Scientist: The target is eukaryotic translation initiation factor 3 subunit M (eif3m) from Schizosaccharomyces pombe: DDEQSFAFLLEAVKMDNSTADEAVRELVQRAVNSPKYFFFDDIVTLPPVQQLEQSTLQLLGILSGGMTDDYVSWVAENHAHCQHQKFDEDAIARKMKLLTIASLATQAPNNTLSYGDVAKSLKIDENEVELWIIDVIRAGLVEGRMSQLTKTLSIHRSSY

The starting antibody Fv, numbered sequentially along each chain, is: VH: EVTLKESGPALVKPTQTLTLTCTFSGFSLSDRGVAVGWIRQPPGKALEWLANIYSNDDKWYNPSLKNRLTISKDTSKNQVVLTMTNMDPVDTATYYCARLDVGYMDVWGQGTMVTVSS VL: DIQMTQSPSSLSASVGDRVTITCLASEDIYSSLAWYQQKPGKAPKLLIYAASSLQSGVPSRFSGSGSGTDYTLTISSLQPEDFATYYCQQSHAIPKTFGGGTKVEIK

Backbone model:
């Protein structure tokens, strides 16, 4: 089971600050590429992870607290780094859009997030917004209700 | 409209430190994902990328010059500063600053000629 | 470092000619390539980004193509204002390297 083996790898790196470089890099690669892993504070703070290249640490920082625009800018300088580290640029781009919606939801005044604000932040057409909101809800990052009449997401809970 | 302008000394002696300022308008480094970079061009020769700085303060340097370059920004003044230590006559060039859009230099300043000579 | 080799280094052409300029990368750059135009005493101007995408405000007679290591800038019908030096630049890897330039002159 990929989720169980990832969990074992994460625990192994947490338990041993001298963990082999290969295992640390495998952990990071699996986390950034995974469509199911979203909480990068757990990884970025690990001492062996802090020994990795600046480019990798910047990506982990963006994944832990950044927005889609931060990733787009980072990847523009790091295409070769992604190829070398086997980071899936498209998988990470999709993850960043979900994380951006989750961040917007956490900050939304009156627990109401407009489709317009989502479209602006993700740089997508407003007619695509509902599909992305469905995905962020399915990922378990946000609970809420969509309204086509008001073009808003009423937020009941945000896990991010 | 987006503009950038380079300023600094026209003449620098060997071993001295060069400081160049890029002053820009029509965009802000408080905007997410925006960057400014520096490029130089020796007379009659090809362009050479030097450094980029992003709104989130991420910095990228040409590795061959990394020990000599420092890039910084002042968002409130719409300025980016490049410092290059230990100047040598081979560093004689026109120095440009440019805005980056998704890693491509879409608007350039007019450039400033820096001559390194005793 | 990724080396960018442009050819030809110069060419002569008449108004109305179709002009092609090539850029060869020393390794795959995955279409992370830009083309710039530079006139004497002026800063470069971005023409094409991502190998084939036309920058806003650039005439449609300019086009870019290619993939892998081989890239081409085409001017379909040369105009008087197109006599300039053209540079390619890869953005795949640091340092971001430029080609040596191609000077397009009046025949």
């Amino acid at each position: 089971d990929d989720e169980q083996s990832f969990a074992f790898l994460l625990e192994a790196v947490k338990m041993d600050n001298s963990t082999a470089d290969e295992a640390v890099r495998e952990l990071v690669q699996r986390a950034v590429n995974s469509p199911k892993y979203f909480f990068f504070d757990d990884i970025v703070t690990l001492p062996p992870v802090q020994q990795l290249e600046q480019s990798t640490l910047q990506l982990l920082g963006i994944l832990s607290g950044g927005m889609t625009d931060d990733y787009v800018s980072w990847v523009a300088e790091n295409h070769a780094h992604c190829q070398h580290q086997k980071f899936d640029e498209d998988a990470i781009a999709r993850k960043m859009k979900l994380l951006t919606i989750a961040s917007l939801a956490t900050q939304a005044p009156n627990n109401t997030l407009s489709y317009g604000d989502v479209a602006k932040s993700l740089k997508i057409d407003e007619n695509e917004v509902e599909l992305w909101i469905i995905d962020v809800i399915r990922a378990g990052l946000v609970e809420g209700r969509m309204s086509q009449l008001t073009k808003t997401l009423s937020i009941h809970r945000s896990s991010y | 409209e987006v503009t950038l302008k380079e300023s600094g000394p026209a003449l620098v002696k060997p071993t001295q430190t060069l400081t160049l300022t890029c002053t820009f308008s029509g965009f802000s480094l408080s905007d997410r994902g925006v960057a400014v970079g520096w490029i130089r061009q020796p007379p009659g020769k090809a362009l050479e990328w030097l450094a980029n700085i992003y709104s989130n303060d991420d910095k990228w340097y040409n590795p061959s010059l990394k020990n000599r370059l420092t890039i910084s920004k002042d968002t409130s003044k719409n300025q980016v500063v490049l410092t290059m230590t230990n100047m040598d006559p081979v560093d004689t060039a026109t120095y440009y600053c440019a805005r980056l859009d998704v890693g491509y230099m879409d608007v350039w300043g007019q450039g400033t000629m820096v001559t390194v000579s005793s | 470092d990724i080396q960018m080799t442009q050819s030809p280094s110069s060419l002569s052409a008449s108004v109305g000619d179709r002009v092609t300029i090539t850029c060869l990368a020393s390794e795959d750059i995955y279409s992370s390539l830009a083309w710039y135009q530079q006139k004497p005493g002026k800063a470069p101007k971005l023409l094409i980004y991502a190998a084939s995408s036309l920058q806003s405000g650039v005439p449609s007679r300019f086009s870019g193509s290619g993939s892998g290591t081989d890239y081409t800038l085409t001017i379909s019908s040369l105009q008087p204002e197109d006599f300039a030096t053209y540079y390619c630049q890869q953005s795949h890897a640091i340092p971001k390297t430029f080609g040596g330039g191609t000077k397009v002159e009046i025949k």

Colleague: Every structure and binding outcome here is predicted by computation rather than measured.

Scientist: Heavy-chain Arg32 rests against target Met67 and forms a salt bridge with Asp70. What does changing arginine 32 to leucine do?

Colleague: Predicted affinity decreases sharply, and the model cannot place the antibody reliably. Leucine has no charge to offer target Asp70, so the lost salt bridge is a likely cause.

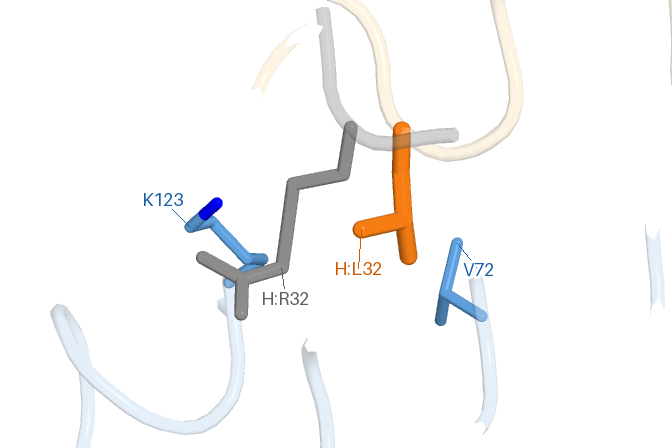
Heavy-chain arginine 32 to leucine, overlaid on the new pose, with the old side chain gray, the new one orange, and target Val72 and Lys123 blue. Dashes in these pictures mark polar contacts in a single prediction; the text counts only contacts that most of the models share.

Scientist: What about heavy-chain arginine 32 to tyrosine with valine 34 to asparagine? That valine only grazes target Ser73.

Colleague: The calculation strongly disfavors this candidate and yields no dependable structure. Losing the positive charge may again matter, though the asparagine could contribute.

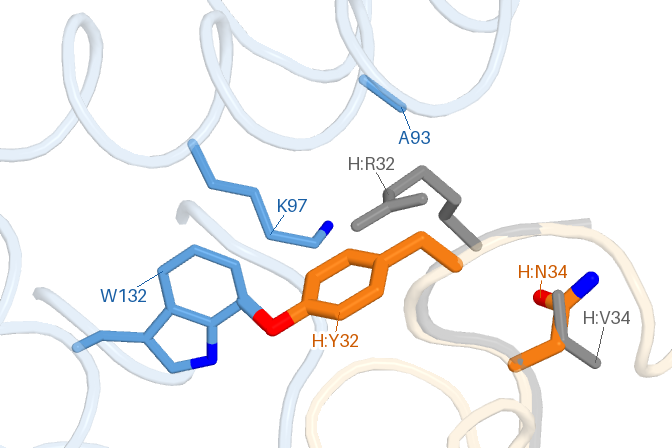
Heavy-chain arginine 32 to tyrosine and valine 34 to asparagine, overlaid near target Ala93, Lys97 and Trp132.

Scientist: Heavy-chain Trp60 lies against target Gln58, Trp74, Glu77 and Asn78, while light-chain Ser32 brushes target His79. Suppose we change tryptophan 60 to tyrosine and serine 32 to tyrosine?

Colleague: That candidate is more likely to bind, by the model, and becomes the running best. Heavy-chain Tyr60 keeps only the contact with target Glu77, but light-chain Tyr32 packs against target His79 and hydrogen bonds to it and Glu89. Its longer reach may outweigh the lost packing, although neither change is tested alone.

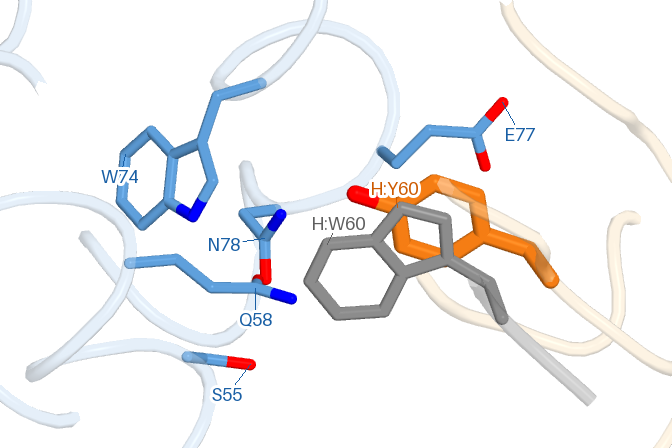
Heavy-chain tryptophan 60 to tyrosine, with target Ser55, Gln58, Trp74, Glu77 and Asn78.

Scientist: How about light-chain histidine 92 to phenylalanine and lysine 96 to histidine? His92 touches target His79 and Ala80, bonding backbone to backbone with the latter, and the lysine pairs with target Glu77.

Colleague: Binding becomes far less likely, by the model, with no trustworthy pose. Histidine is shorter than lysine and mostly neutral, so it probably cannot sustain the salt bridge.

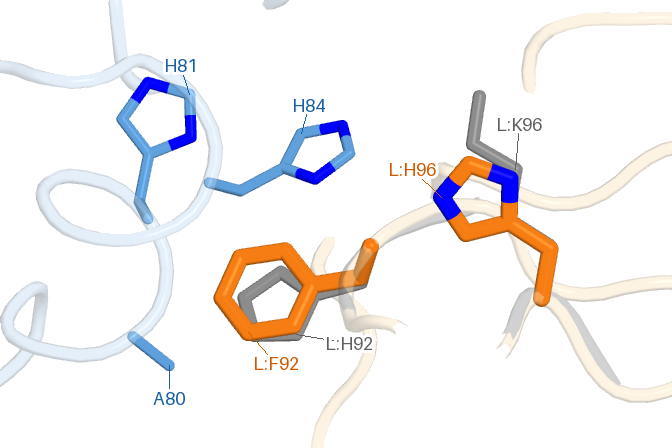
Light-chain histidine 92 to phenylalanine and lysine 96 to histidine, overlaid near target Ala80, His81 and His84.

Scientist: Heavy-chain Asn52 hydrogen bonds to target Glu77, and light-chain Ser91 skims target Ala76 and His79. What follows from asparagine 52 to arginine with serine 91 to asparagine?

Colleague: A large decrease in predicted affinity, and the placement becomes uncertain. Arginine might seem a good partner for glutamate, but either larger side chain could crowd this spot.

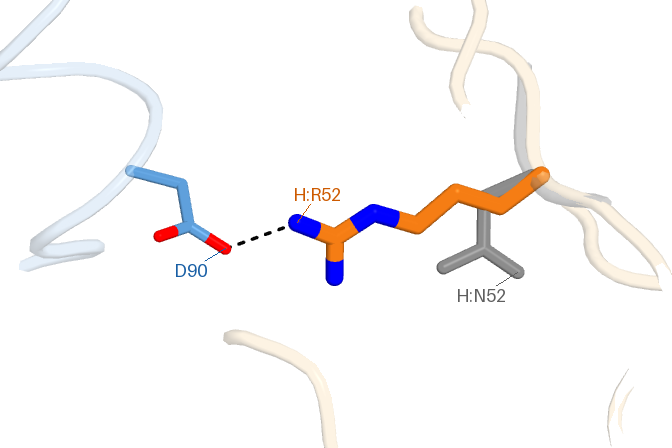
Heavy-chain asparagine 52 to arginine, overlaid near target Asp90.

Scientist: And heavy-chain arginine 32 to phenylalanine with light-chain lysine 96 to glutamine? The arginine now touches target Met67 and Asp69 and pairs with Asp70, while the lysine pairs with target Glu77.

Colleague: The pair is heavily disfavored by the calculation, which settles on no clear arrangement. Removing both positive charges plausibly leaves the target's acidic groups without partners.

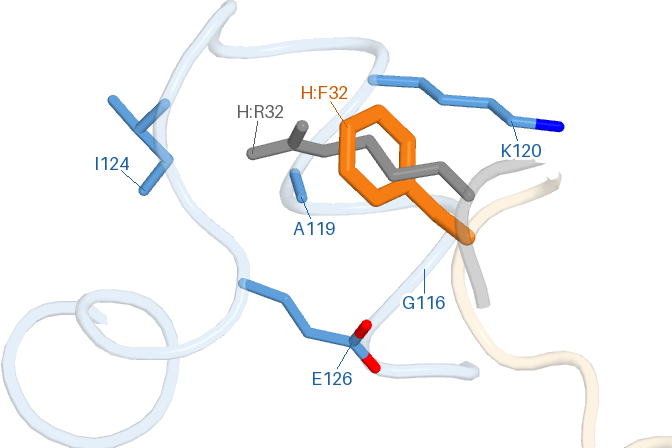
Heavy-chain arginine 32 to phenylalanine, overlaid near target Gly116, Ala119, Lys120, Ile124 and Glu126.

Scientist: Heavy-chain Tyr60 sits against target Glu77, which light-chain Ile94 scarcely reaches. What if we change tyrosine 60 to tryptophan and isoleucine 94 to phenylalanine?

Colleague: Predicted affinity decreases steeply, leaving no reliable contacts to read. The starting design accommodates that tryptophan, so I suspect the phenylalanine's bulk, alone or combined with the larger ring.

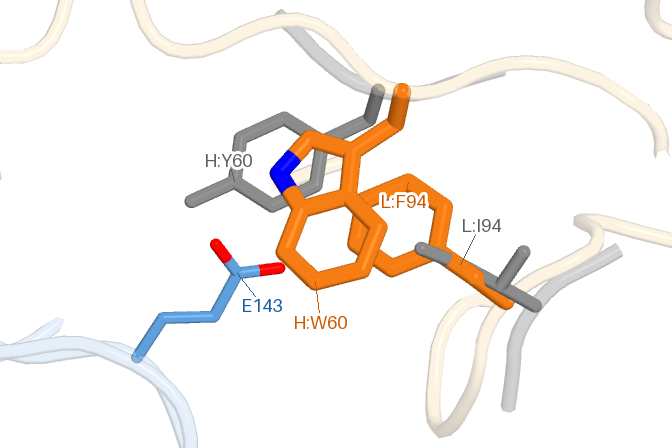
Heavy-chain tyrosine 60 to tryptophan and light-chain isoleucine 94 to phenylalanine, overlaid near target Glu143.

Scientist: Take heavy-chain valine 102 to leucine and light-chain lysine 96 to arginine. The valine packs against target Val72, and the lysine has its salt bridge to target Glu77.

Colleague: The calculation favors this candidate, and both changes carry forward. Heavy-chain Leu102 only brushes target Val72 and Ala76. Light-chain Arg96 keeps the salt bridge and adds a hydrogen bond to the backbone of target Ala76. Arginine's broad charged tip can serve both partners, which may help, though the leucine's share is unknown.

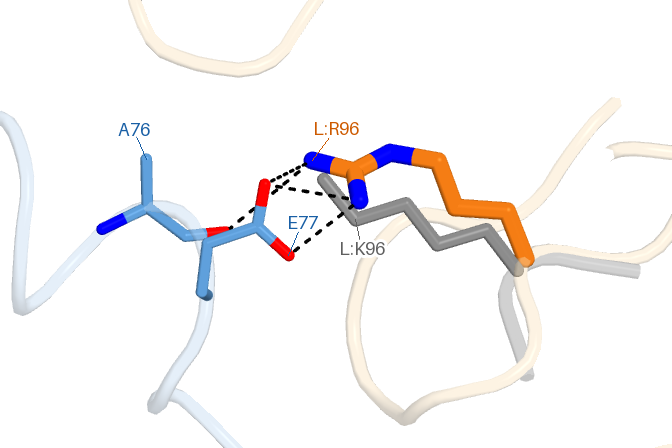
Light-chain lysine 96 to arginine, with target Ala76 and Glu77.

Scientist: With those bonds to target Ala76 and Glu77 in place, what about light-chain arginine 96 to asparagine, plus heavy-chain serine 55 to methionine? The serine has no consistent target contact.

Colleague: By the model, this candidate is much less likely to bind, and its pose is unresolved. Short, neutral asparagine probably cannot replace the arginine's charge pairing.

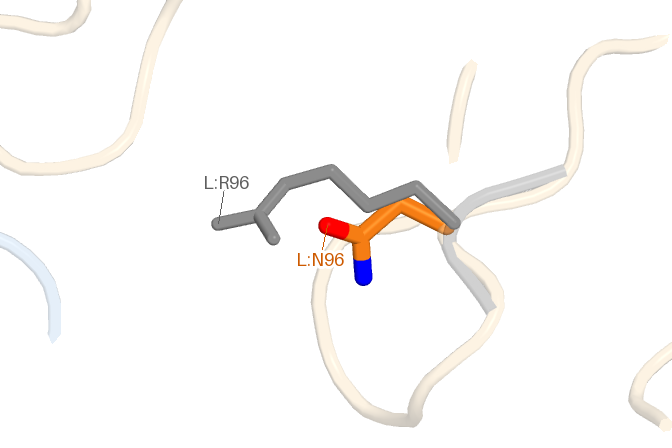
Light-chain arginine 96 to asparagine, overlaid with no target residue near enough to draw.

Scientist: Consider heavy-chain arginine 32 to tyrosine and asparagine 52 to tyrosine. The old residues bond to target Asp70 and Glu77, respectively.

Colleague: Predicted affinity decreases greatly, and no convincing complex emerges. That fits the other losses of charge at heavy-chain position 32, and a ring at 52 may also be too large.

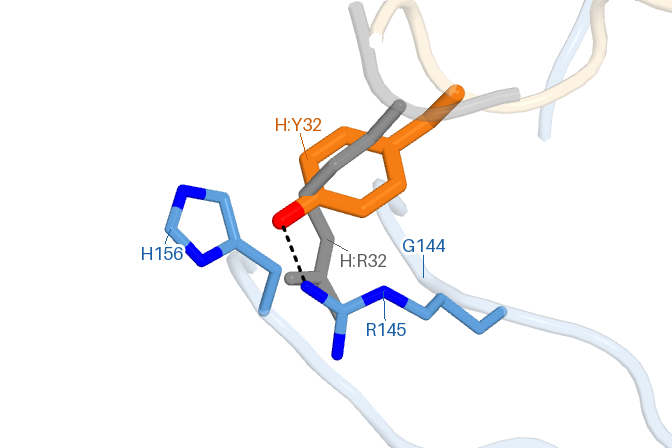
Heavy-chain arginine 32 to tyrosine, overlaid near target Gly144, Arg145 and His156.

Scientist: What of heavy-chain arginine 32 to lysine and serine 55 to lysine? The arginine meets target Met67, Asp69 and Asp70, while the serine still lacks a steady partner.

Colleague: Predicted affinity is essentially unchanged, so the running best stays. Heavy-chain Lys32 touches target Asp69 and Ser121 and makes a backbone hydrogen bond to Lys123. Heavy-chain Lys55 forms a salt bridge with target Asp69, perhaps compensating for the one lost at Asp70.

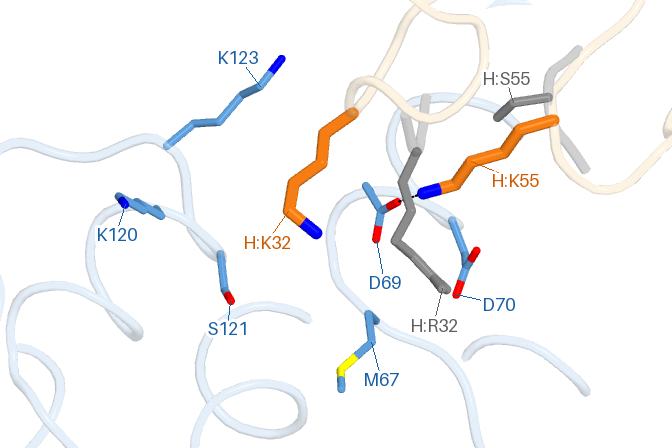
Heavy-chain arginine 32 to lysine and serine 55 to lysine, with target Met67, Asp69, Asp70, Lys120, Ser121 and Lys123.

Scientist: Suppose we change that unpartnered heavy-chain serine 55 to tryptophan, and light-chain histidine 92 to tyrosine? The histidine now contacts target His79, Ala80 and Gln83, with its backbone bond to Ala80.

Colleague: Predicted affinity increases greatly, making this the running best. Heavy-chain Trp55 lies against target Asp69 and Asp70 and hydrogen bonds to Ser73, while light-chain Tyr92 preserves the histidine's contacts. Heavy-chain Arg32 also gains a salt bridge to target Asp69 and a backbone hydrogen bond to Lys123. Tryptophan's broad ring and NH group may exploit unused surface, but the gain belongs to the pair.

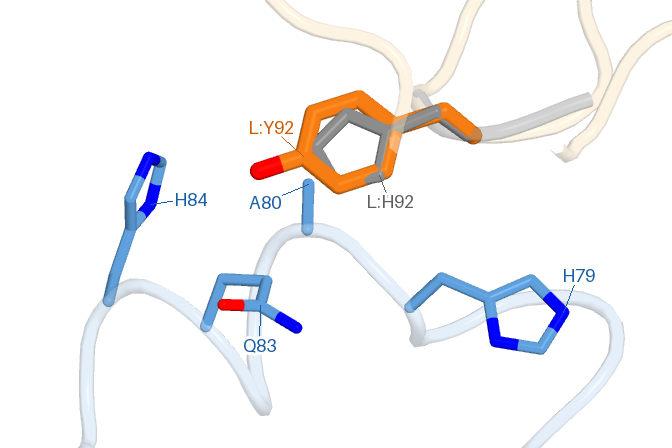
Light-chain histidine 92 to tyrosine, with target His79, Ala80, Gln83 and His84.

Scientist: Heavy-chain Tyr54 packs against target Ser73 and Glu77 and hydrogen bonds to that glutamate, which light-chain Ile94 grazes. How do tyrosine 54 to isoleucine and isoleucine 94 to lysine fare?

Colleague: They are disfavored by the calculation. Light-chain Lys94 hydrogen bonds to target Asn78 and the Glu77 backbone, and light-chain Arg96 recovers a bond to target Ala76 that the running best lacks. However, heavy-chain Ile54 hardly reaches the tyrosine's partners, and heavy-chain Arg32 trades its newly gained bonds for contact with target Met67. Those losses seem to outweigh the gains.

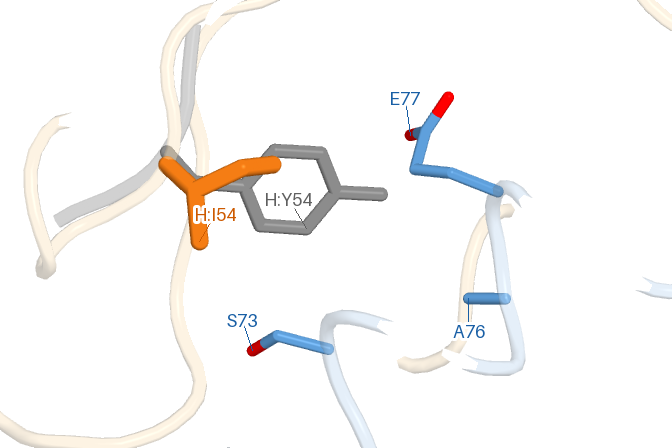
Heavy-chain tyrosine 54 to isoleucine, with target Ser73, Ala76 and Glu77.

Scientist: Light-chain Arg96 still pairs with target Glu77. What happens with arginine 96 to serine alone?

Colleague: The antibody is far less likely to bind, by the model, and has no well-defined position. This candidate isolates the residue, supporting the inference that a long, positive side chain is needed here.

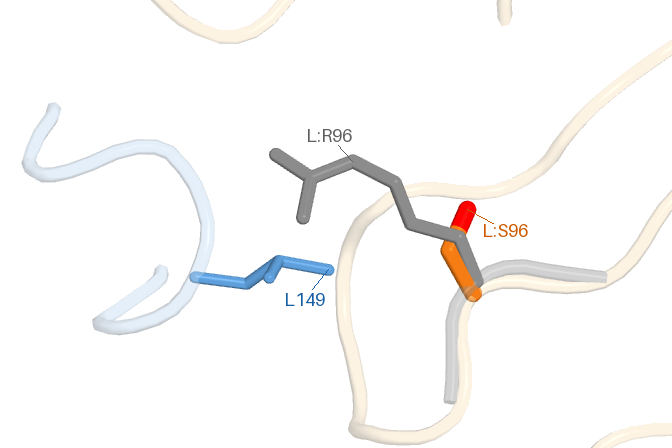
Light-chain arginine 96 to serine, overlaid near target Leu149.

Scientist: And light-chain tyrosine 30 to aspartate with tyrosine 92 to histidine? Both rings touch target Gln83, and the second residue also engages target His79 and Ala80.

Colleague: The calculation strongly disfavors them and offers no reliable pose. Earlier designs tolerate that histidine, so suspicion falls on the aspartate, which removes a ring and brings negative charge toward an acidic surface.

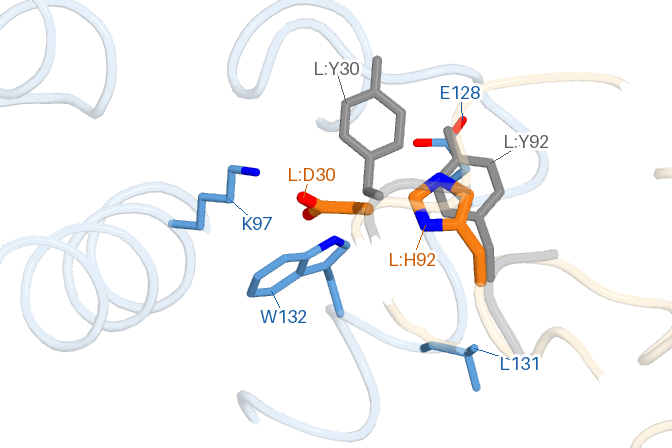
Light-chain tyrosine 30 to aspartate and tyrosine 92 to histidine, overlaid near target Lys97, Glu128, Leu131 and Trp132.

Scientist: Which candidate ranks highest overall?

Colleague: The one carrying heavy-chain Trp55, Tyr60 and Leu102 with light-chain Tyr32, Tyr92 and Arg96. Its interface is confidently modelled, and its predicted affinity is far above that of the start.

Its sequence is: VH: EVTLKESGPALVKPTQTLTLTCTFSGFSLSDRGVAVGWIRQPPGKALEWLANIYWNDDKYYNPSLKNRLTISKDTSKNQVVLTMTNMDPVDTATYYCARLDLGYMDVWGQGTMVTVSS VL: DIQMTQSPSSLSASVGDRVTITCLASEDIYSYLAWYQQKPGKAPKLLIYAASSLQSGVPSRFSGSGSGTDYTLTISSLQPEDFATYYCQQSYAIPRTFGGGTKVEIK

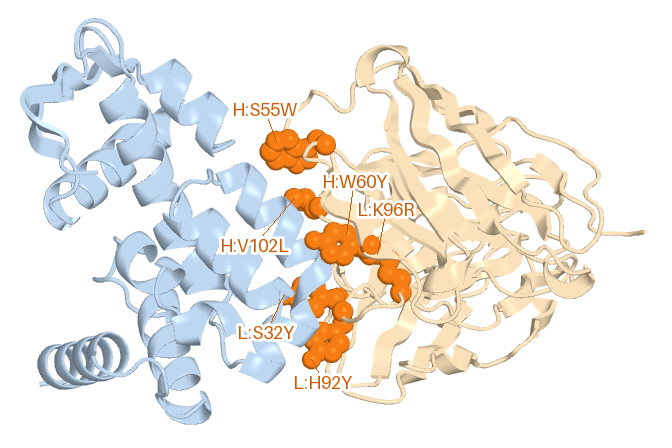
The final complex, with the target pale blue, the antibody pale orange, and side chains that differ from the start as orange spheres.

Scientist: So what does this target want from a binder?

Colleague: The predictions favor long, positive side chains at two acidic sites: heavy-chain Arg32 at target Asp69 and Asp70, and light-chain Arg96 at target Glu77. Heavy-chain Asn52 and Tyr54 add hydrogen bonds to that glutamate, and heavy-chain Tyr60 packs against it.

Around these anchors, they favor aromatic residues with polar groups: heavy-chain Trp55 by target Asp69, Asp70 and Ser73, and light-chain Tyr30, Tyr32 and Tyr92 across target His79, Ala80, Gln83 and Glu89.

They argue most clearly against neutral residues at either anchor. Paired changes also caution, less certainly, against bulk at heavy-chain 52 or light-chain 94, and against losing the rings at heavy-chain 54 or light-chain 30.